User: The target is a MarR-family DNA-binding transcriptional regulator from Actinomycetes.

Target sequence: MSSRRLGYLLKHANLRLAGLTGPALEPYGIDGREFAVLTVLGGPGPLSQLAVAQRLGIDRTTMVALLDALEGKRLVARRPHPDDRRKNVVELTERGRDTLEGATRVVDEAERAFLSSLPEGDARRLRELLERVV

Starting nanobody, numbered sequentially: QVQLVESGGGVVQPGRSLRLSCAASGFTFSRVWMGWYRQAPGKQRELVARIYTRDGYTNYADSVKGRFTISRDNSKNTMYLQMNSLKPEDTAVYYCAAFGIPDRYSGSPHWGQGTQVTVSS

Structure prediction before any mutation:
């Protein structure tokens, strides 16, 4: 096969992955961007709205929309920062933690399916190489 | 093993009601997502409603909002679907599903065997 541009390959790889993760997340009532927010909040905190947006590489308007959606589902909550009451921190609710736990497993399964056309060594190596360029 | 057993299906006239039950066993019922899905002949299985059993949070497909109510009784490990104002397009096999089970490896839905609902004149 002729070589294709890297941008084309990455775009189509991402589209194929989203085609697997999107349906996998549907039972949990969230999409891939909402899942990414929950994943960040599942790590060390507390995190401000700005810190979450910076970690995900998304603009403020998109971050606000995602947090509004997640708060409406009561998966996250915004609270005044304990050290600076002018700031809000974002935390997972208990439902948010349970949702993240189950959703992480289905996304992991979808990623394994996405990579299943590759031998295990190549799949592991692909992840390693992608980590170096992002 | 996870077991989900649906009951309460049947043949009814349009405008009537049915109540489906899903008896669950083999997992901790009080901290899971549960759902009803349906599959009509020649169509893909679709979500009808879901519930988070710990706090009772629910979500419905647009086609059933206002007519169907999902609920659960954690003391009986049972989920329910009250189906009011039934229409011929509600005719399908209805499946119980459980997902996000805390002590399981997979996050994908576990399925029951299904119960037939037929709405006809």
């Amino acid at each position: 096969m002729s070589s294709r541009r890297l941008g084309y390959l990455l775009k189509h790889a991402n589209l194929r992955l989203a085609g697997l993760t999107g349906p996998a997340l549907e039972p949990y009532g969230i999409d891939g961007r909402e899942f990414a927010v929950l994943t960040v909040l599942g790590g060390p905190g507390p995190l401000s709205q700005l810190a979450v947006a910076q970690r995900l590489g998304i603009d403020r308007t998109t971050m606000v929309a995602l947090l509004d959606a997640l708060e409406g589902k009561r998966l996250v909550a915004r609270r005044p920062h304990p050290d600076d009451r002018r700031k809000n921190v974002v935390e997972l609710t208990e439902r948010g933690r349970d949702t993240l736990e189950g959703a992480t497993r289905v996304v992991d399964e979808a990623e394994r399916a996405f990579l299943s056309s590759l031998p295990e060594g190549d799949a592991r190596r692909l992840r390693e190489l992608l980590e170096r360029v992002v | 093993q996870v077991q989900l057993v649906e009951s309460g299906g049947g043949v009814v006239q349009p405008g009537r009601s049915l109540r489906l039950s899903c008896a669950a066993s083999g997992f901790t019922f009080s901290r899971v997502w549960m759902g009803w899905y349906r599959q009509a002949p020649g169509k893909q299985r679709e979500l009808v409603a879901r519930i988070y059993t710990r706090d009772g949070y629910t979500n419905y497909a647009d086609s059933v909002k206002g007519r169907f109510t999902i609920s659960r009784d954690n003391s009986k490990n049972t989920m329910y679907l009250q189906m009011n104002s039934l229409k011929p397009e509600d005719t399908a096999v209805y499946y119980c599903a459980a997902f996000g089970i805390p002590d399981r490896y997979s996050g994908s839905p576990h399925w029951g065997q299904g119960t037939q609902v037929t709405v006809s004149s």

Model: All structures and outcomes here are computed predictions, plausible but not checked by measurement.

User: What happens with the nanobody replacement Tyr57 to Gln, in CDR2?

Model: Computed binding goes down sharply. Both side chains rest against target Arg95, but binder Arg50 and Gly107 lose hydrogen bonds to target Glu26 and Glu109, respectively. A flat ring may support the arginine better than a flexible amide does.

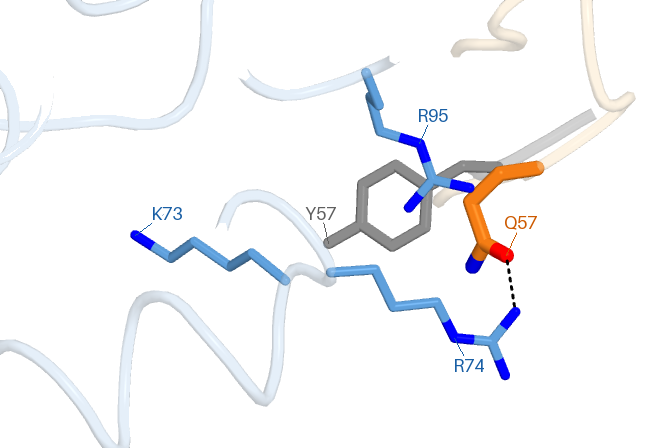
Tyr57 to Gln near target Lys73, Arg74 and Arg95, with the old side chain gray, the new one orange and target residues blue. Throughout, dashed lines are the polar contacts of just the one model drawn; the text follows the consensus of the predictions, so the two can differ.

User: What about Tyr57 to Phe with Gly107 to Ser, in CDR3?

Model: The modelled interaction gets much weaker. Originally, Tyr57 meets target Arg95, and the Gly107 backbone hydrogen-bonds to target Tyr28 and Glu109. The mutant cannot be placed reliably, so its contacts are unknown, and neither replacement can be blamed alone.

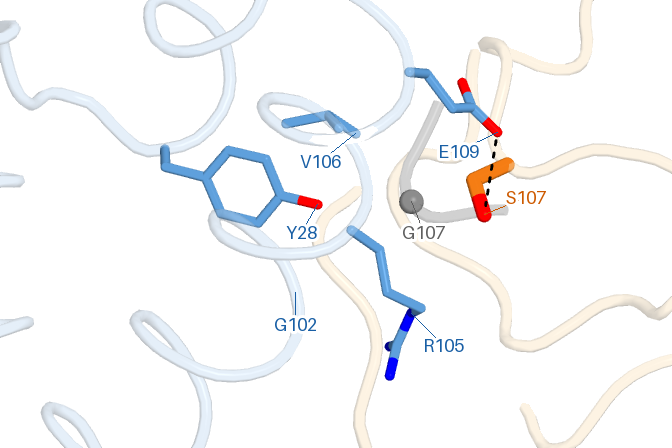
Gly107 to Ser near target Tyr28, Arg105 and Glu109.

User: And Arg54 to Gly, in CDR2?

Model: This mutant is predicted to bind more tightly and becomes the running best. Glycine gives up Arg54's salt bridge to target Glu94, but binder Arg31 takes it over, and binder Trp33 gains a hydrogen bond to target Thr99. Removing one arginine may let the other settle against this acidic patch.

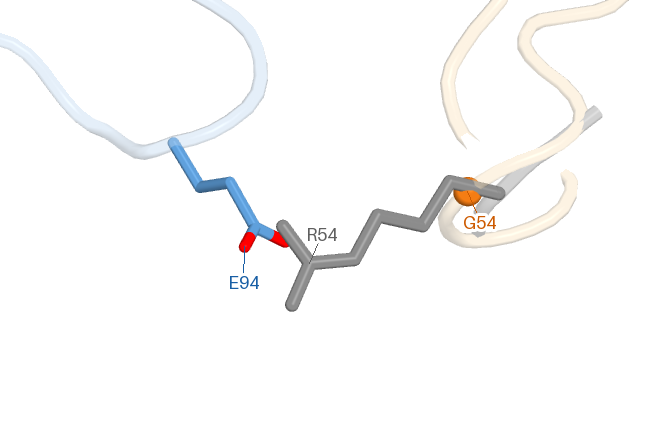
Arg54 to Gly beside target Glu94.

User: What do Phe99 to Pro and Pro109 to Ile do in CDR3?

Model: Computed binding goes up, and both are carried forward. Pro99 keeps the phenylalanine's contacts with target Pro27 and Tyr28 and adds a backbone hydrogen bond to Tyr28. Binder position 109 only grazes target Pro27 either way. Binder Gly100 and Pro102 now engage target Arg105 while some other contacts lapse, suggesting that the pair reshapes the loop.

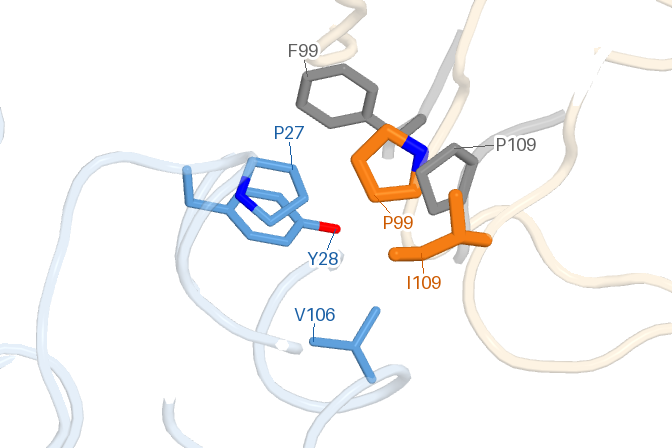
Phe99 to Pro and Pro109 to Ile near target Pro27, Tyr28 and Val106.

User: How about Asp55 to Gln, in CDR2, with Pro99 to Leu?

Model: The modelled interaction gets far weaker, with no dependable arrangement of the complex. Glutamine lacks the charge behind Asp55's salt bridge to target Arg95, and leucine frees the backbone beside target Pro27 and Tyr28. Either could matter.

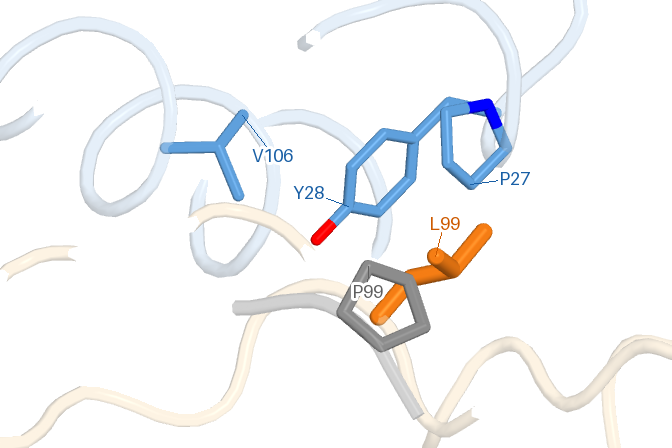
Pro99 to Leu, overlaid on the earlier design's pose, near target Pro27, Tyr28 and Val106.

User: What about Arg31 to His, in CDR1, with Arg50 to His, in CDR2?

Model: Computed binding goes down. His31 hydrogen-bonds to target Glu94, where arginine forms salt bridges with both Glu94 and Asp98. His50 shifts a hydrogen bond from the target's Glu26 backbone to that of Pro27, and binder Pro99 loses its bond to target Tyr28. Mostly neutral histidine may suit the acidic patch poorly, though that replacement is not isolated.

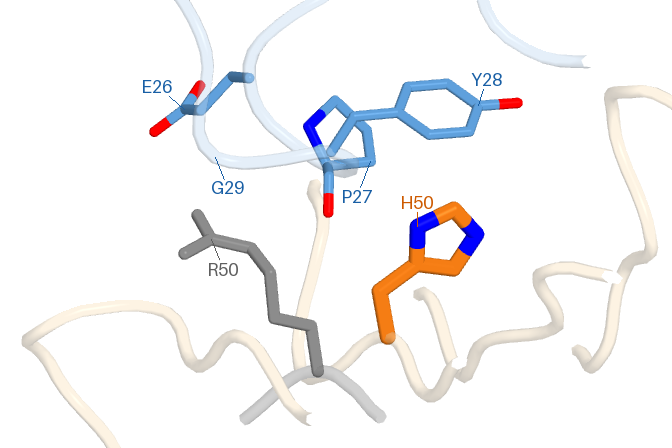
Arg50 to His beside target Glu26, Pro27, Tyr28 and Gly29.

User: And Gly107 to His with Ser108 to Val, in CDR3?

Model: Predicted binding is about the same, so the running best stands. His107 loses glycine's faint contact with target Glu109, while Val108 lies against target Val106 and Glu109 as serine does.

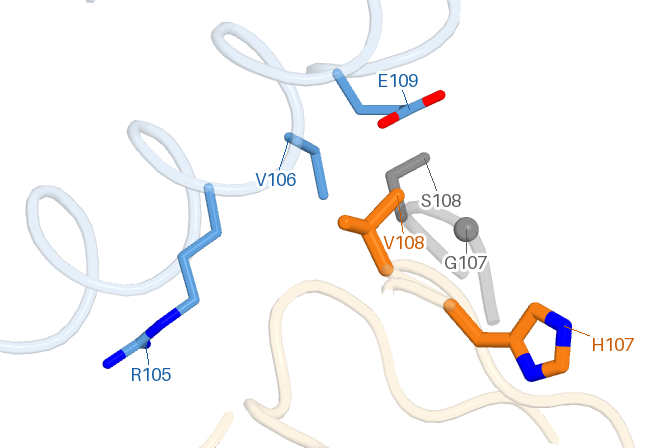
Gly107 to His and Ser108 to Val near target Arg105, Val106 and Glu109.

User: What follows from Pro99 to Phe with Gly100 to Ser?

Model: The mutant is predicted to bind more weakly. Phe99 retains proline's contacts, but Ser100 merely leans on target Tyr28, without glycine's backbone hydrogen bonds to Tyr28 and Arg105. Glycine may permit a backbone shape that serine resists, although Phe99 could contribute too.

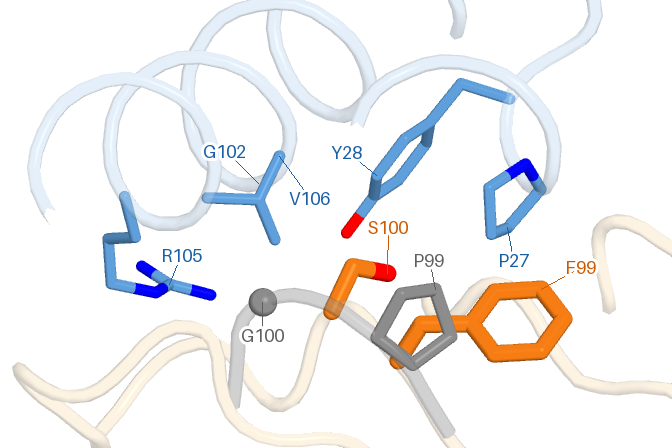
Pro99 to Phe and Gly100 to Ser near target Pro27, Tyr28 and Arg105.

User: And Pro99 to Thr alone?

Model: Computed binding holds roughly level, and proline stays. Threonine preserves the contacts with target Pro27 and Tyr28 and adds a hydrogen bond to Tyr28, to no evident benefit. Proline's ring therefore seems dispensable if another compact residue takes its place.

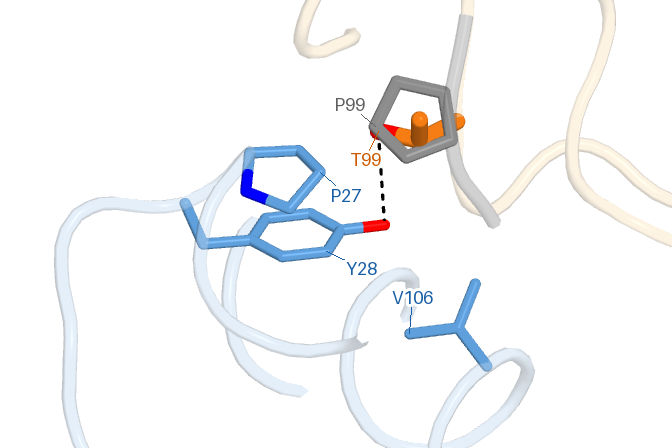
Pro99 to Thr near target Pro27, Tyr28 and Val106.

User: What about Trp33 to Leu, in CDR1, with Pro99 to Trp?

Model: The modelled interaction gets weaker. Leu33 still touches target Tyr28 but loses tryptophan's contact with Arg95 and hydrogen bond to Thr99, consistent with a smaller side chain lacking a donor. Trp99 stays against target Pro27 and Tyr28, while binder Gly100 loses its bond to target Arg105. Both replacements may play a part.

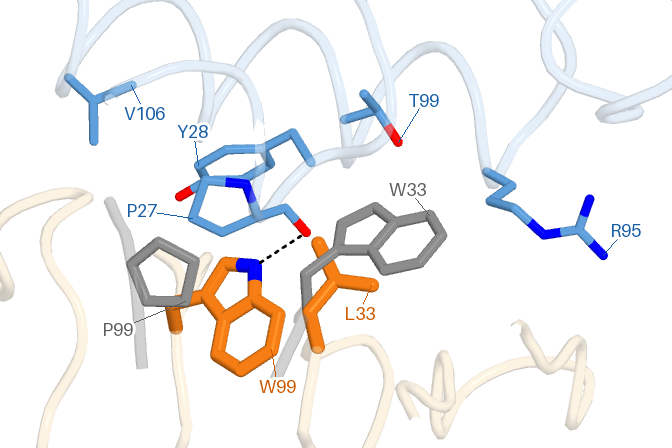
Trp33 to Leu and Pro99 to Trp near target Pro27, Tyr28, Arg95 and Thr99.

User: How does Val32 to Gln fare, in CDR1?

Model: Predicted binding is essentially unchanged, and valine stays. Neither residue contacts the target consistently. Binder Arg31 loses its salt bridge to target Glu94, so that bridge may not be essential.

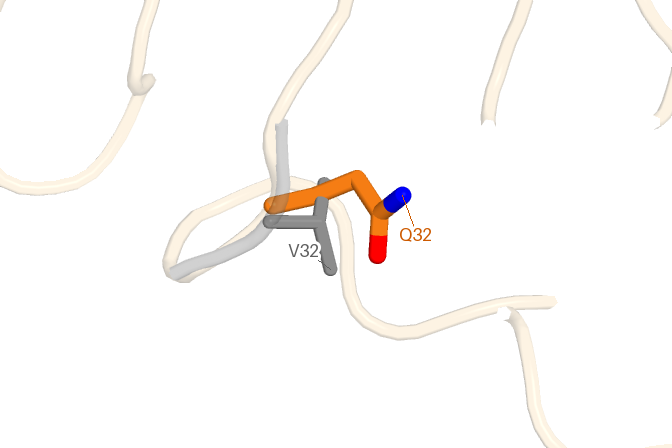
Val32 to Gln, with no target residue close enough to draw.

User: And Pro102 to Lys, in CDR3?

Model: The modelled interaction is about as strong as before, leaving the running best in place. Both residues lie against target Arg105, and the added positive charge carries no apparent net cost.

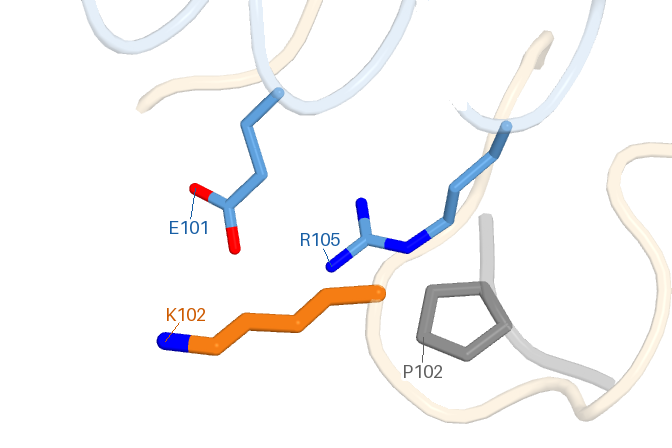
Pro102 to Lys near target Glu101 and Arg105.

User: What about Phe29 to Ile, in CDR1, with Arg50 to Ser?

Model: The modelled interaction gets stronger, and both join the running best. Arg50 touches target Gly29 and hydrogen-bonds to the Glu26 backbone, whereas Ser50 sits against target Pro27 and bonds to its backbone. The binder's framework residue Leu47 also reaches Pro27, perhaps because serine leaves room. Binder position 29 makes no lasting contact either way, but could contribute indirectly.

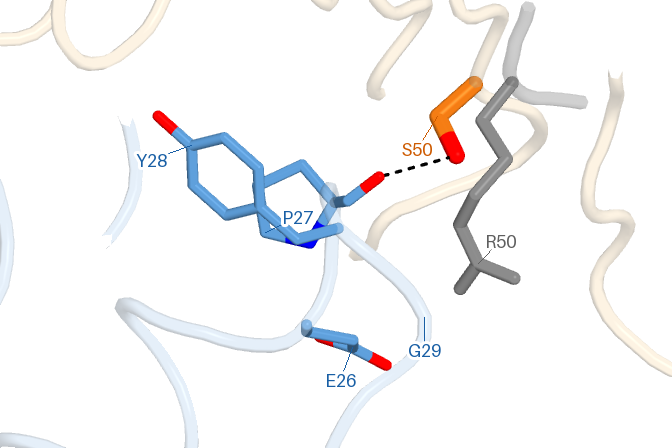
Arg50 to Ser beside target Glu26, Pro27, Tyr28 and Gly29.

User: What does Tyr57 to Asp do?

Model: Computed binding goes down, although aspartate keeps the contact with target Arg95 and adds a salt bridge. That arginine already pairs with binder Asp55, so another acid may offer less than tyrosine's broad ring.

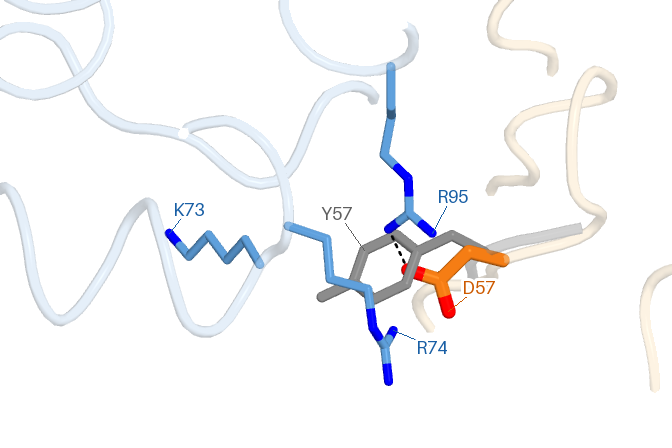
Tyr57 to Asp near target Lys73, Arg74 and Arg95.

User: And Tyr52 to His with Tyr57 to Glu, both in CDR2?

Model: This mutant is predicted to bind much more weakly. His52 keeps tyrosine's contacts with target Arg95 and Asp98, and Glu57 adds a salt bridge to Arg95. Target Tyr28 loses binder Pro99 but gains a hydrogen bond from Gly100. These contacts do not readily explain so large a drop.

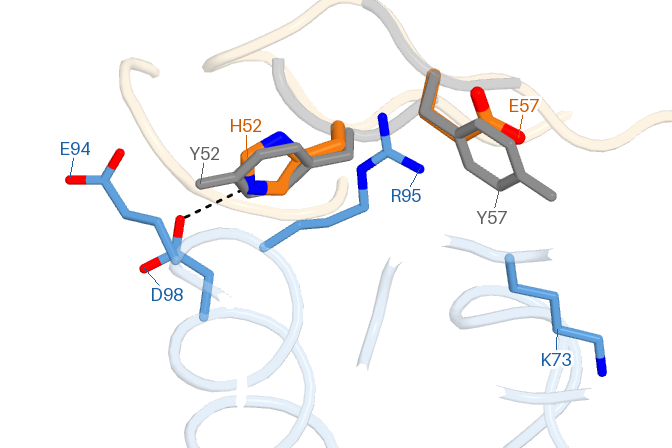
Tyr52 to His and Tyr57 to Glu near target Arg95 and Asp98.

User: How about Asp55 to Leu?

Model: Computed binding goes down steeply, and the mutant has no trustworthy placement on the target. Leucine cannot reproduce aspartate's salt bridge to target Arg95, which suggests that this charge pair anchors CDR2.

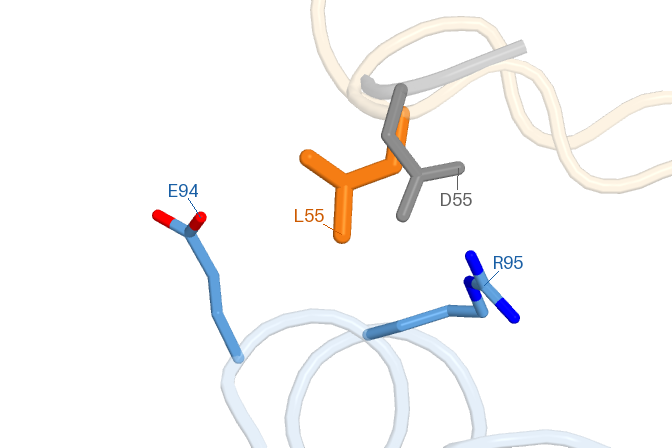
Asp55 to Leu, overlaid on the earlier design's pose, near target Glu94 and Arg95.

User: Which design is best overall?

Model: The one carrying Phe29 to Ile, Arg50 to Ser, Arg54 to Gly, Phe99 to Pro and Pro109 to Ile. It is predicted to bind far more tightly than the start, with a confidently modelled interface.

Final sequence: QVQLVESGGGVVQPGRSLRLSCAASGFTISRVWMGWYRQAPGKQRELVASIYTGDGYTNYADSVKGRFTISRDNSKNTMYLQMNSLKPEDTAVYYCAAPGIPDRYSGSIHWGQGTQVTVSS

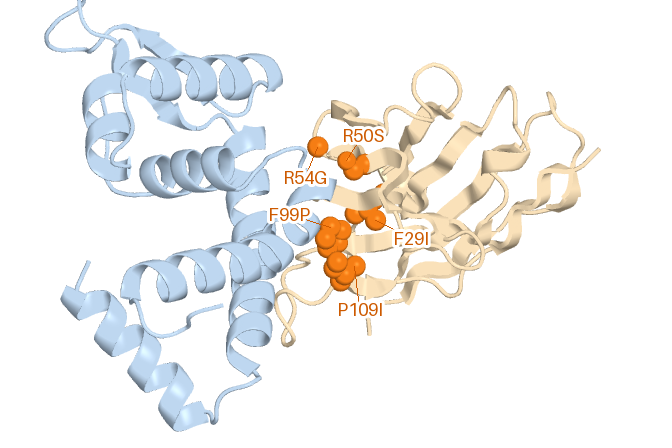
The final complex, with the target pale blue, the binder pale orange and side chains that differ from the start as orange spheres.

User: What does this target want from a binder?

Model: Around target Arg95, the predictions favor an acid at binder position 55 and tyrosine at 57. Nearby, binder Arg31 pairs with target Glu94 and Asp98, Tyr52 hydrogen-bonds to target Asp98, and Trp33 spans target Tyr28 and Thr99. Those three look worth keeping, though each is replaced only alongside another residue. At binder position 54, glycine is favored over arginine.

Against target Pro27 and Tyr28, the predictions lean toward compact binder residues: serine at 50, alongside Ile29, and proline or threonine at 99, alongside Ile109. Binder Gly100 offers its backbone to target Arg105, while positions 32, 102, 107 and 108 tolerate the replacements tried.

The predictions argue against removing Asp55's charge or trading Tyr57 for an amide or acid, even when a new salt bridge results. Less certainly, they also disfavor bulky side chains at binder position 99.